User: A valine sits between two cysteines near the C-terminus of this target, a transcriptional repressor from the Terrabacteria group. How does a 93-residue minibinder meet that site?

Target sequence: MLTGVSTATEASWTDHALRTLAGAGHRGSRPRTEVLEAVASLGCAMTAREIAELLRERGSTVGLASIYRALDLLDRLGLVHRMDVGEGVARYEPAYPSGEHHHHIVCDSCGDVVPFEDEALERAIDRLSKRVDFAIAAHDVTLHGECPVCRAAA

Starting binder: GKLTEADLKEIKAAIIEYLKKNKLKAKDFIKLLKALAKKLKKHGYDASEYAEEGIELIEKADDRKSAFRIFARYLMRMLRFVRFRMRERRRRQ

Co-folded model of the target and the binder:
Amino acid sequence: MLTGVSTATEASWTDHALRTLAGAGHRGSRPRTEVLEAVASLGCAMTAREIAELLRERGSTVGLASIYRALDLLDRLGLVHRMDVGEGVARYEPAYPSGEHHHHIVCDSCGDVVPFEDEALERAIDRLSKRVDFAIAAHDVTLHGECPVCRAAA
Amino acid sequence: GKLTEADLKEIKAAIIEYLKKNKLKAKDFIKLLKALAKKLKKHGYDASEYAEEGIELIEKADDRKSAFRIFARYLMRMLRFVRFRMRERRRRQ
Repeated sequence: MLTGVSTATEASWTDHALRTLAGAGHRGSRPRTEVLEAVASLGCAMTAREIAELLRERGSTVGLASIYRALDLLDRLGLVHRMDVGEGVARYEPAYPSGEHHHHIVCDSCGDVVPFEDEALERAIDRLSKRVDFAIAAHDVTLHGECPVCRAAA
Repeated sequence: GKLTEADLKEIKAAIIEYLKKNKLKAKDFIKLLKALAKKLKKHGYDASEYAEEGIELIEKADDRKSAFRIFARYLMRMLRFVRFRMRERRRRQ
């Protein structure tokens, strides 16, 4: 069974990010493009050092300073979520436009937050959008539950 | 490759069974995060920053319940990080 959702989501976010950068007057650069592609592919929130290691494994020569500068720019433009984890360290993940395929599951016990995508859910929201007397501009779905580790301690 | 996604599921299941059979304390949670990070690193997956974040928070925790919640969060974060890296490496092969 092929989901295909993460590849399509990467391309959609990348296109959005490129348009936003161009609209803000930023010319493309190879370091920035490589960071953009790494961020689009993230399956979890990562630090700049973790992103640097990912890029190195892909054969990139982009330096850590360039990665910080690119992430700072993406953050200022609202293209990433920046989560400060103390002592000057932050984790980053892509920030999707409203109505994109990126929702969250929250463990109410430990506070863990897991992104998810589901094509059937998006189709259901789409069908609902056609039945309501509203122009739907955005949606955001958060599921609440309990992760396996917390369930073991219940 | 040696470490598989099935191995990660087994590691998670083993830790969950251990939690069910034992009343662990903050020091035990710290030992588990350290041991997991060391094991993953031997297999080429450096999740040590996640482990260090969790350990620092557990050391500051006021009680066992808070320590367990931090442990649960960071155990899951470490496993998700490694699974992501496994899938990335397979895409590049």

Expert: All structures and binding effects here come from computation, not measurement. That valine is the target's Val149, and the binder surrounds it with Ile16 from helix 1 and Phe68, Ala72, Leu75 and Met76 from helix 4. Helix 4 continues past the target's Asp112 to a patch around Leu42, Met46 and Leu54, ending near Glu57 and Arg58.

User: Round 1 makes the binder substitution Arg80→Lys. The arginine forms a salt bridge with the target's Asp112 and rests against Val114. What happens?

Expert: The substitution is predicted to be harmful, so the starting design remains the running best. No reliable pose emerges, leaving no new contacts to inspect. Lysine keeps the charge, which suggests that arginine's reach or its broad, hydrogen-bonding guanidinium group matters here.

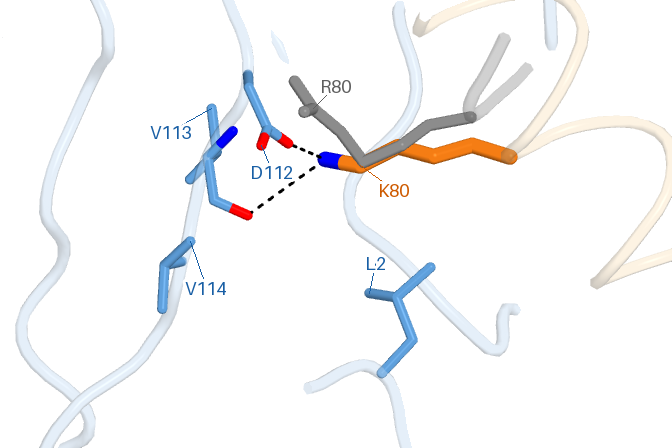
Arg80→Lys near the target's Asp112 and Val114, with the old side chain in gray, the new one in orange and target residues in blue. Only one of the repeated predictions is pictured each time, with dashes for its possible hydrogen bonds; the text follows the consensus of the predictions, so the two can differ.

User: Round 2 is Met76→His + Phe84→Leu. The methionine touches the target's Val149, while the phenylalanine lies across Ser41 to Cys44, Met46 and Leu54.

Expert: This is a large predicted gain, and the pair enters the running best. His76 stays against Val149 and adds a hydrogen bond to the target's Asp112. Leu84 settles against the target's Leu42, Met46 and Glu50. The pose shifts too: the binder's Leu19 reaches Ala152 and its Tyr50 reaches Arg49, while its Glu49 loses a hydrogen bond to Thr47 but escapes the like-charged Glu50.

Histidine plausibly suits a spot where a nonpolar surface meets a carboxylate, and the smaller leucine may let the helix reseat. Neither can be credited alone.

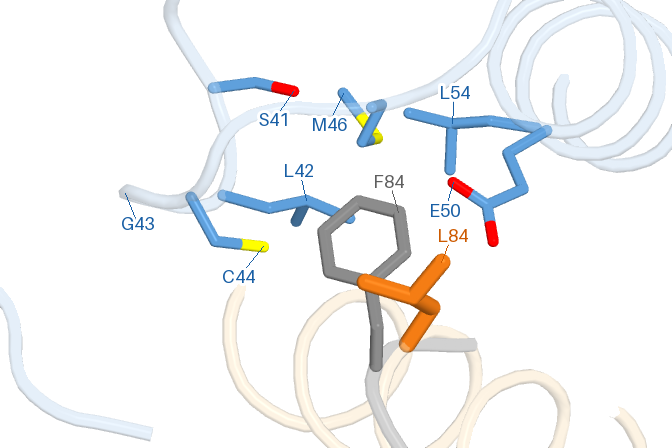
Phe84→Leu beside the target's Leu42, Met46, Glu50 and Leu54.

User: In round 3, what comes of Arg69→Gln? In the running best, that arginine leans on the target's Ser109.

Expert: It is predicted to be harmless but brings no benefit, so Arg69 stays. Glutamine only grazes the target's Ser109 and Cys110, and the binder's Arg73 loses its salt bridge to Glu87. Apparently neither the charge at position 69 nor firm packing on Ser109 is essential.

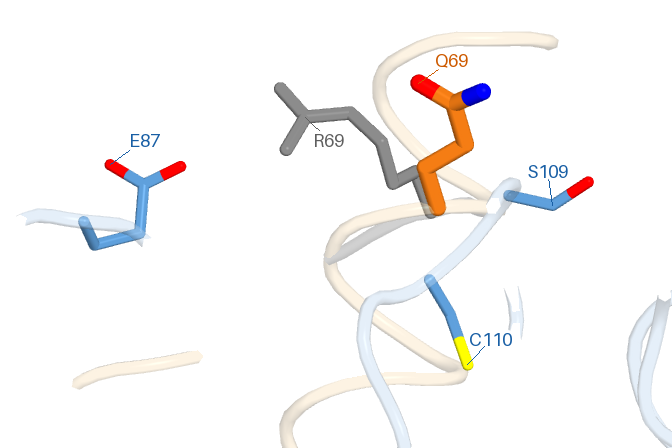
Arg69→Gln with the target's Glu87, Ser109 and Cys110.

User: Round 4 takes that same arginine, lying against Ser109, and makes Arg69→Gly.

Expert: That design is predicted to bind worse and is set aside. Glycine makes only faint contact with the target's Cys110. Since glutamine also makes little contact and is tolerated, the likelier cause is the backbone: glycine's flexibility tends to destabilize helices, and this one holds most of the interface.

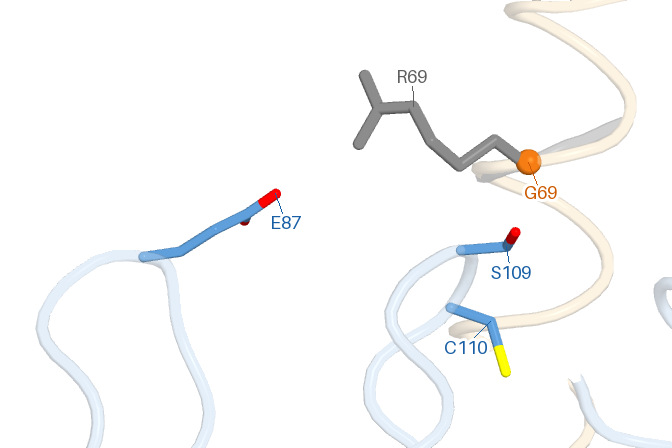
Arg69→Gly with the target's Ser109, Cys110 and Glu87.

User: Round 5 combines Lys20→Arg + Arg85→Met. The lysine touches the target's Ala152, and the arginine lies along Glu57 and forms a salt bridge with it.

Expert: The combination is computed to be favorable, and both substitutions are carried forward. Arg20 still touches Ala152. Met85 gives up the salt bridge but packs against both Glu57 and the target's Leu54. Elsewhere, the binder's Tyr50 loses its hydrogen bond to Arg49, and its Leu84 slips off Leu42. Covering Leu54 with a flexible nonpolar side chain may be worth more than an exposed ion pair, although Arg20 could also contribute.

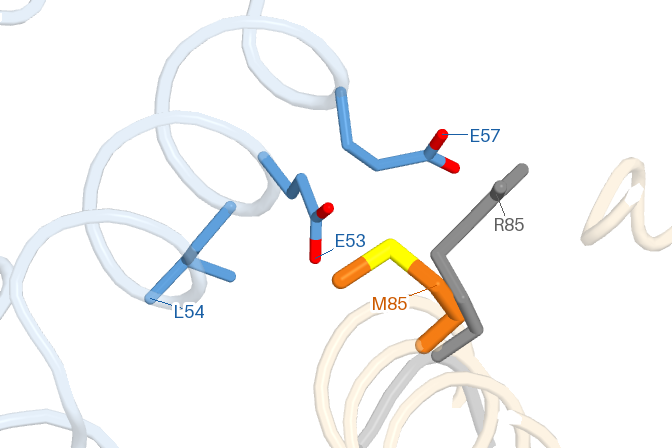
Arg85→Met facing the target's Glu53, Leu54 and Glu57.

User: What about round 6, Arg73→Lys + Leu84→Lys? Arg73 has a salt bridge to the target's Glu87, and Leu84 sits against Met46 and Glu50.

Expert: The predicted loss is large, and neither lysine is kept. The complex has no trustworthy pose, so any explanation is tentative. Lys84 would bring a charge to a partly nonpolar patch, and Lys73 might not reproduce arginine's hold on Glu87. Either or both could be responsible.

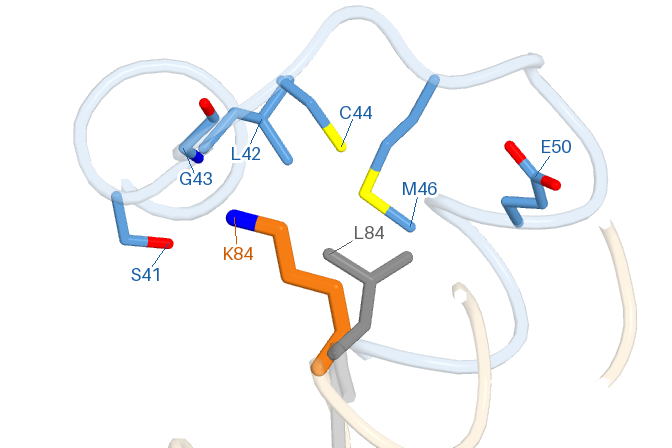
Leu84→Lys by the target's Leu42, Met46 and Glu50.

User: Round 7 is Arg92→Tyr, at the end of helix 4. This arginine donates a hydrogen bond to the backbone of the target's Glu57.

Expert: The design is predicted to bind far worse, so the arginine stays. Tyrosine loses that bond and merely brushes the target's Arg58, and the return of the binder's Leu84 to Leu42 does not compensate. A long, positive side chain probably suits the exposed carbonyls at the end of a target helix better than a rigid ring does, though the contacts alone hardly explain so large an effect.

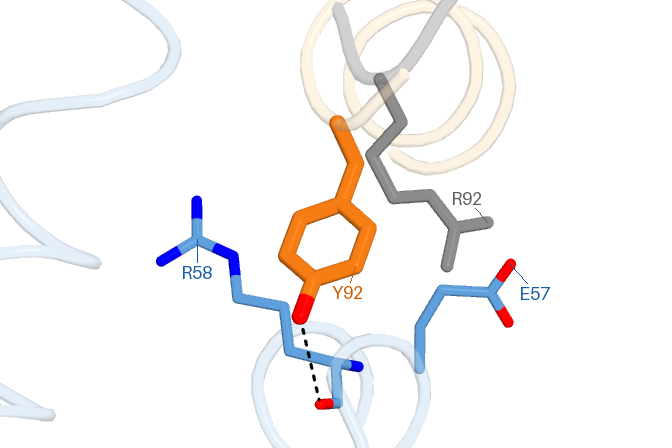
Arg92→Tyr next to the target's Glu57 and Arg58.

User: Round 8 tries Phe68→Ile. The ring packs against the target's Val149, Cys150 and Ala153.

Expert: This substitution is predicted to be helpful and joins the running best. Isoleucine itself keeps only the Ala153 contact, but the binder's Leu19 and Phe29 now reach that alanine too, and its Arg64 hydrogen-bonds to the alanine's backbone. Removing bulk seems to let the target's last helix nestle closer, so a residue can touch less while its neighbors touch more.

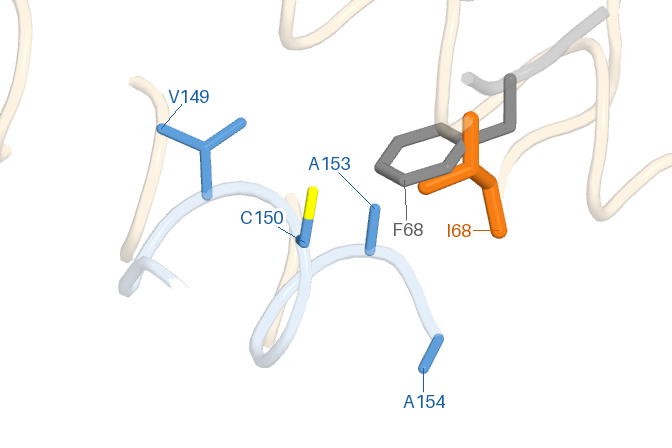
Phe68→Ile alongside the target's Val149, Cys150, Ala153 and Ala154.

User: Round 9 pairs Lys23→Arg + Phe81→Tyr. The lysine is in a loop with no lasting target contact, and the phenylalanine rests on the target's Glu53.

Expert: Predicted binding is essentially unchanged, and the running best stands. Arg23 just skims the target's Ala154. Tyr81 rests on Glu53 as phenylalanine does, so its hydroxyl appears to add nothing useful.

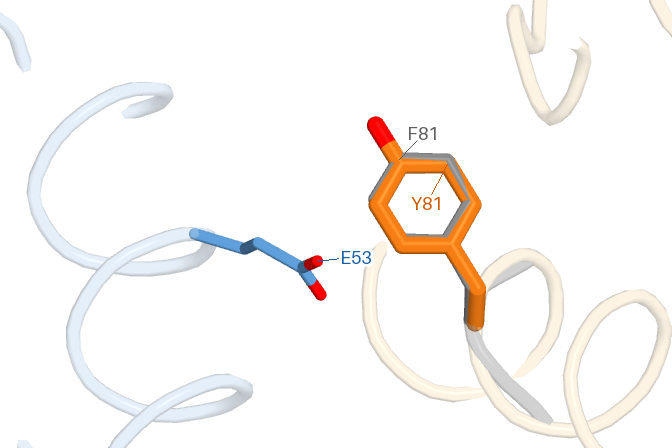
Phe81→Tyr against the target's Glu53.

User: Round 10 is Leu84→Tyr + Arg91→Met. Leu84 contacts the target's Leu42, Met46 and Glu50, while the binder's Arg91 is close to the like-charged Arg58 of the target.

Expert: Together they are computed to be strongly unfavorable and are dropped. Tyr84 moves to the target's Ser41 and Leu54 and hydrogen-bonds to Arg58, while Met91 makes no steady contact. The pose shifts: the binder's Arg80 returns to Asp112, and its Tyr50 and Glu53 both lose hold of the target's Arg49.

The ring may pull the helix out of the seating that leucine allows. That would fit round 2, where replacing an aromatic residue here accompanies a predicted gain, but Met91 cannot be ruled out as a cause.

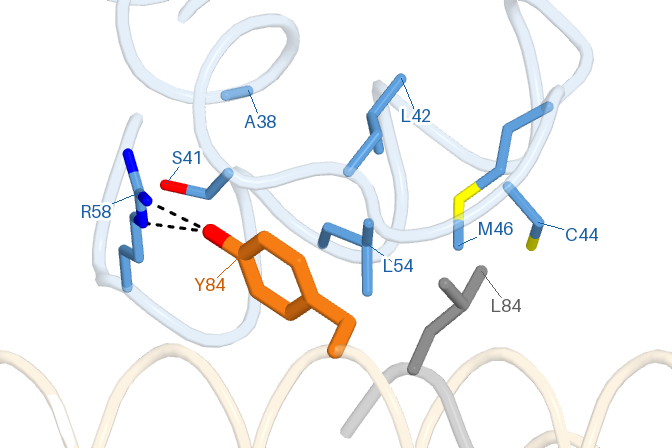
Leu84→Tyr among the target's Ser41, Leu42, Met46, Leu54 and Arg58.

User: How does round 11, Arg90→Ala, fare? This helix 4 arginine has no regular partner on the target.

Expert: It is computed to be neutral and is not adopted. Alanine makes no contact either, and as a good helix former it probably leaves the backbone undisturbed.

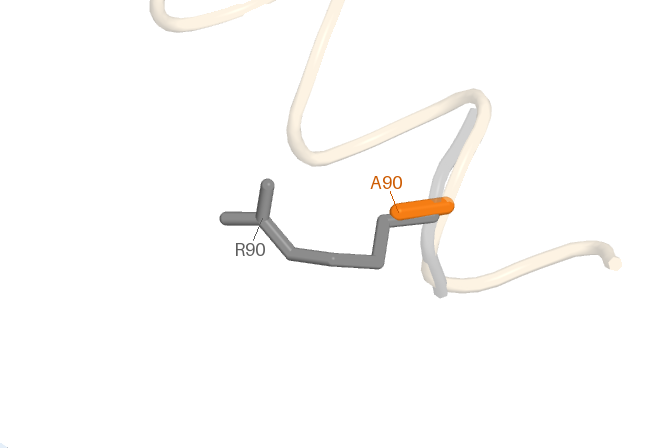
Arg90→Ala, with no target residue near enough to draw.

User: Round 12 makes Lys23→Arg + Glu59→Lys, in a loop and in helix 3. Neither original residue holds on to the target.

Expert: There is no clear predicted gain or loss, so the running best is retained. Both new side chains also lack steady contacts, and the charge reversal at position 59 is presumably too remote to matter.

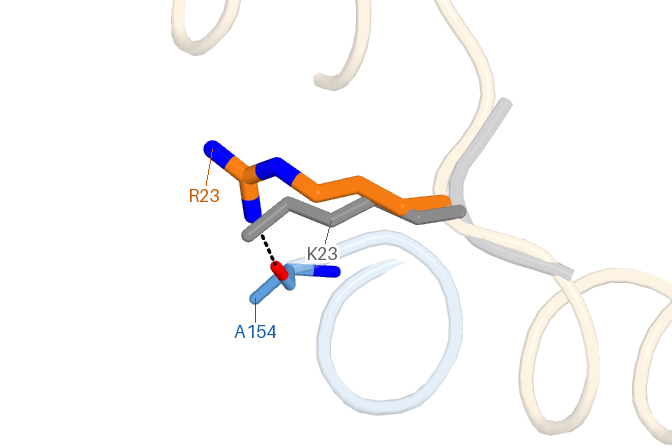
Lys23→Arg in the vicinity of the target's Ala154.

User: Round 13 is Leu3→Met + Phe81→Tyr. Leu3 is off the interface, and Phe81 lies on the target's Glu53.

Expert: The pair is predicted to be harmless, without earning a place. Met3 stays clear of the target and Tyr81 again lies on Glu53. Taken with round 9, this suggests that either ring serves at position 81.

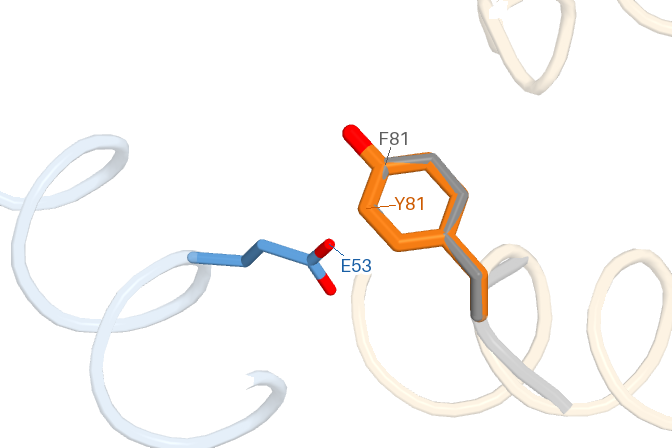
Phe81→Tyr with the target's Glu53.

User: Round 14 changes helix 2 with Lys38→Ala + Lys41→Leu. Neither lysine makes a consistent target contact.

Expert: The design is predicted to bind about as well as the running best, which keeps its lysines. Neither replacement engages the target, which likely explains why removing these charges has so little effect.

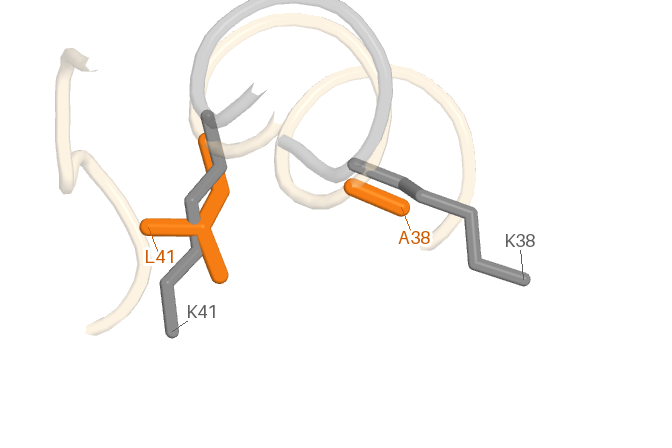
Lys38→Ala + Lys41→Leu, with no target residue close enough to show.

User: Round 15 is Lys25→Glu + Asp28→Glu, in the loop before helix 2 and in that helix. Neither starts with a stable target contact.

Expert: The computed effect is negligible, and the pair is not carried forward. Neither glutamate engages the target. The binder's Arg87 picks up a hydrogen bond to the backbone of the target's Leu42, but with no evident benefit.

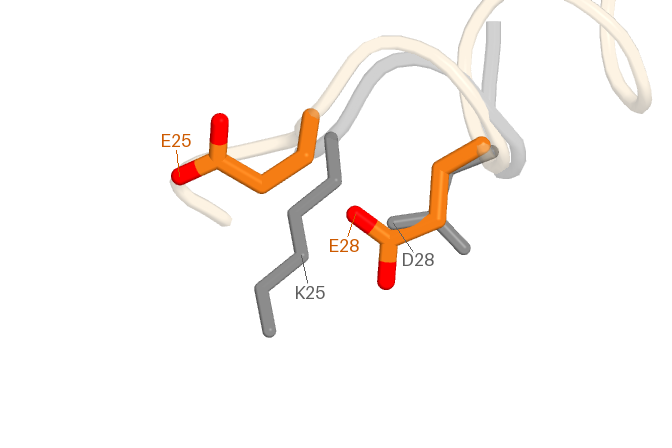
Lys25→Glu + Asp28→Glu, with no target residue within drawing range.

User: Which design comes out best overall?

Expert: The one from round 8, carrying Lys20→Arg + Phe68→Ile + Met76→His + Phe84→Leu + Arg85→Met. It is predicted to bind far better than the starting design, with a confidently modelled interface.

Final binder: GKLTEADLKEIKAAIIEYLRKNKLKAKDFIKLLKALAKKLKKHGYDASEYAEEGIELIEKADDRKSAIRIFARYLHRMLRFVRLMMRERRRRQ

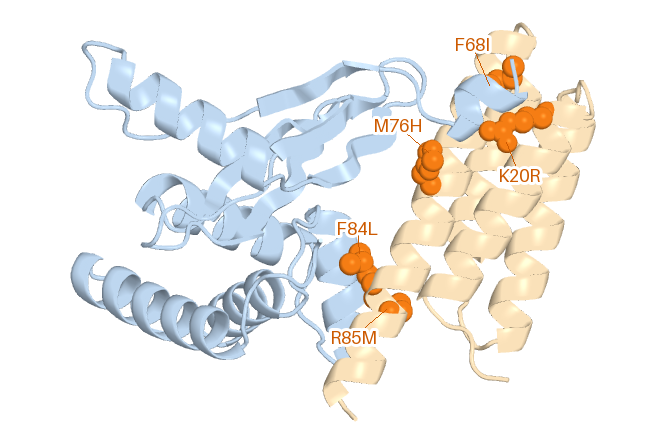
The whole final complex, with the target in pale blue, the binder in pale orange and the side chains that differ from the start as orange spheres.

User: So what does this target want from a binder?

Expert: The predictions favor a long helix joining two nonpolar patches. At one, the binder's Ile16, Phe71, Ala72 and Leu75 enclose the target's Val149, while a compact Ile68 leaves room for Leu19 and Phe29 around Ala153. His76 spans the boundary between Val149 and Asp112. At the other, flexible nonpolar side chains, Leu84 and Met85, cover the target's Leu42, Met46 and Leu54. Support for positions 76, 84 and 85 comes only from paired substitutions.

Around these patches, the favored design meets the target's acidic residues with arginines: Arg73 and Arg77 at Glu87, Arg80 at Glu50, Arg89 at Glu57, and Arg92 at that residue's backbone. The binder's Glu53 and Glu88 answer the target's Arg49 and Arg58. Position 81 accepts phenylalanine or tyrosine, and the substitutions tried away from the interface change little.

The predictions argue against glycine at 69, tyrosine at 92, the bulkier phenylalanine at 68 and, in the starting pose, lysine at 80. Less certainly, they disfavor lysine at 73 and a charged or aromatic residue at 84.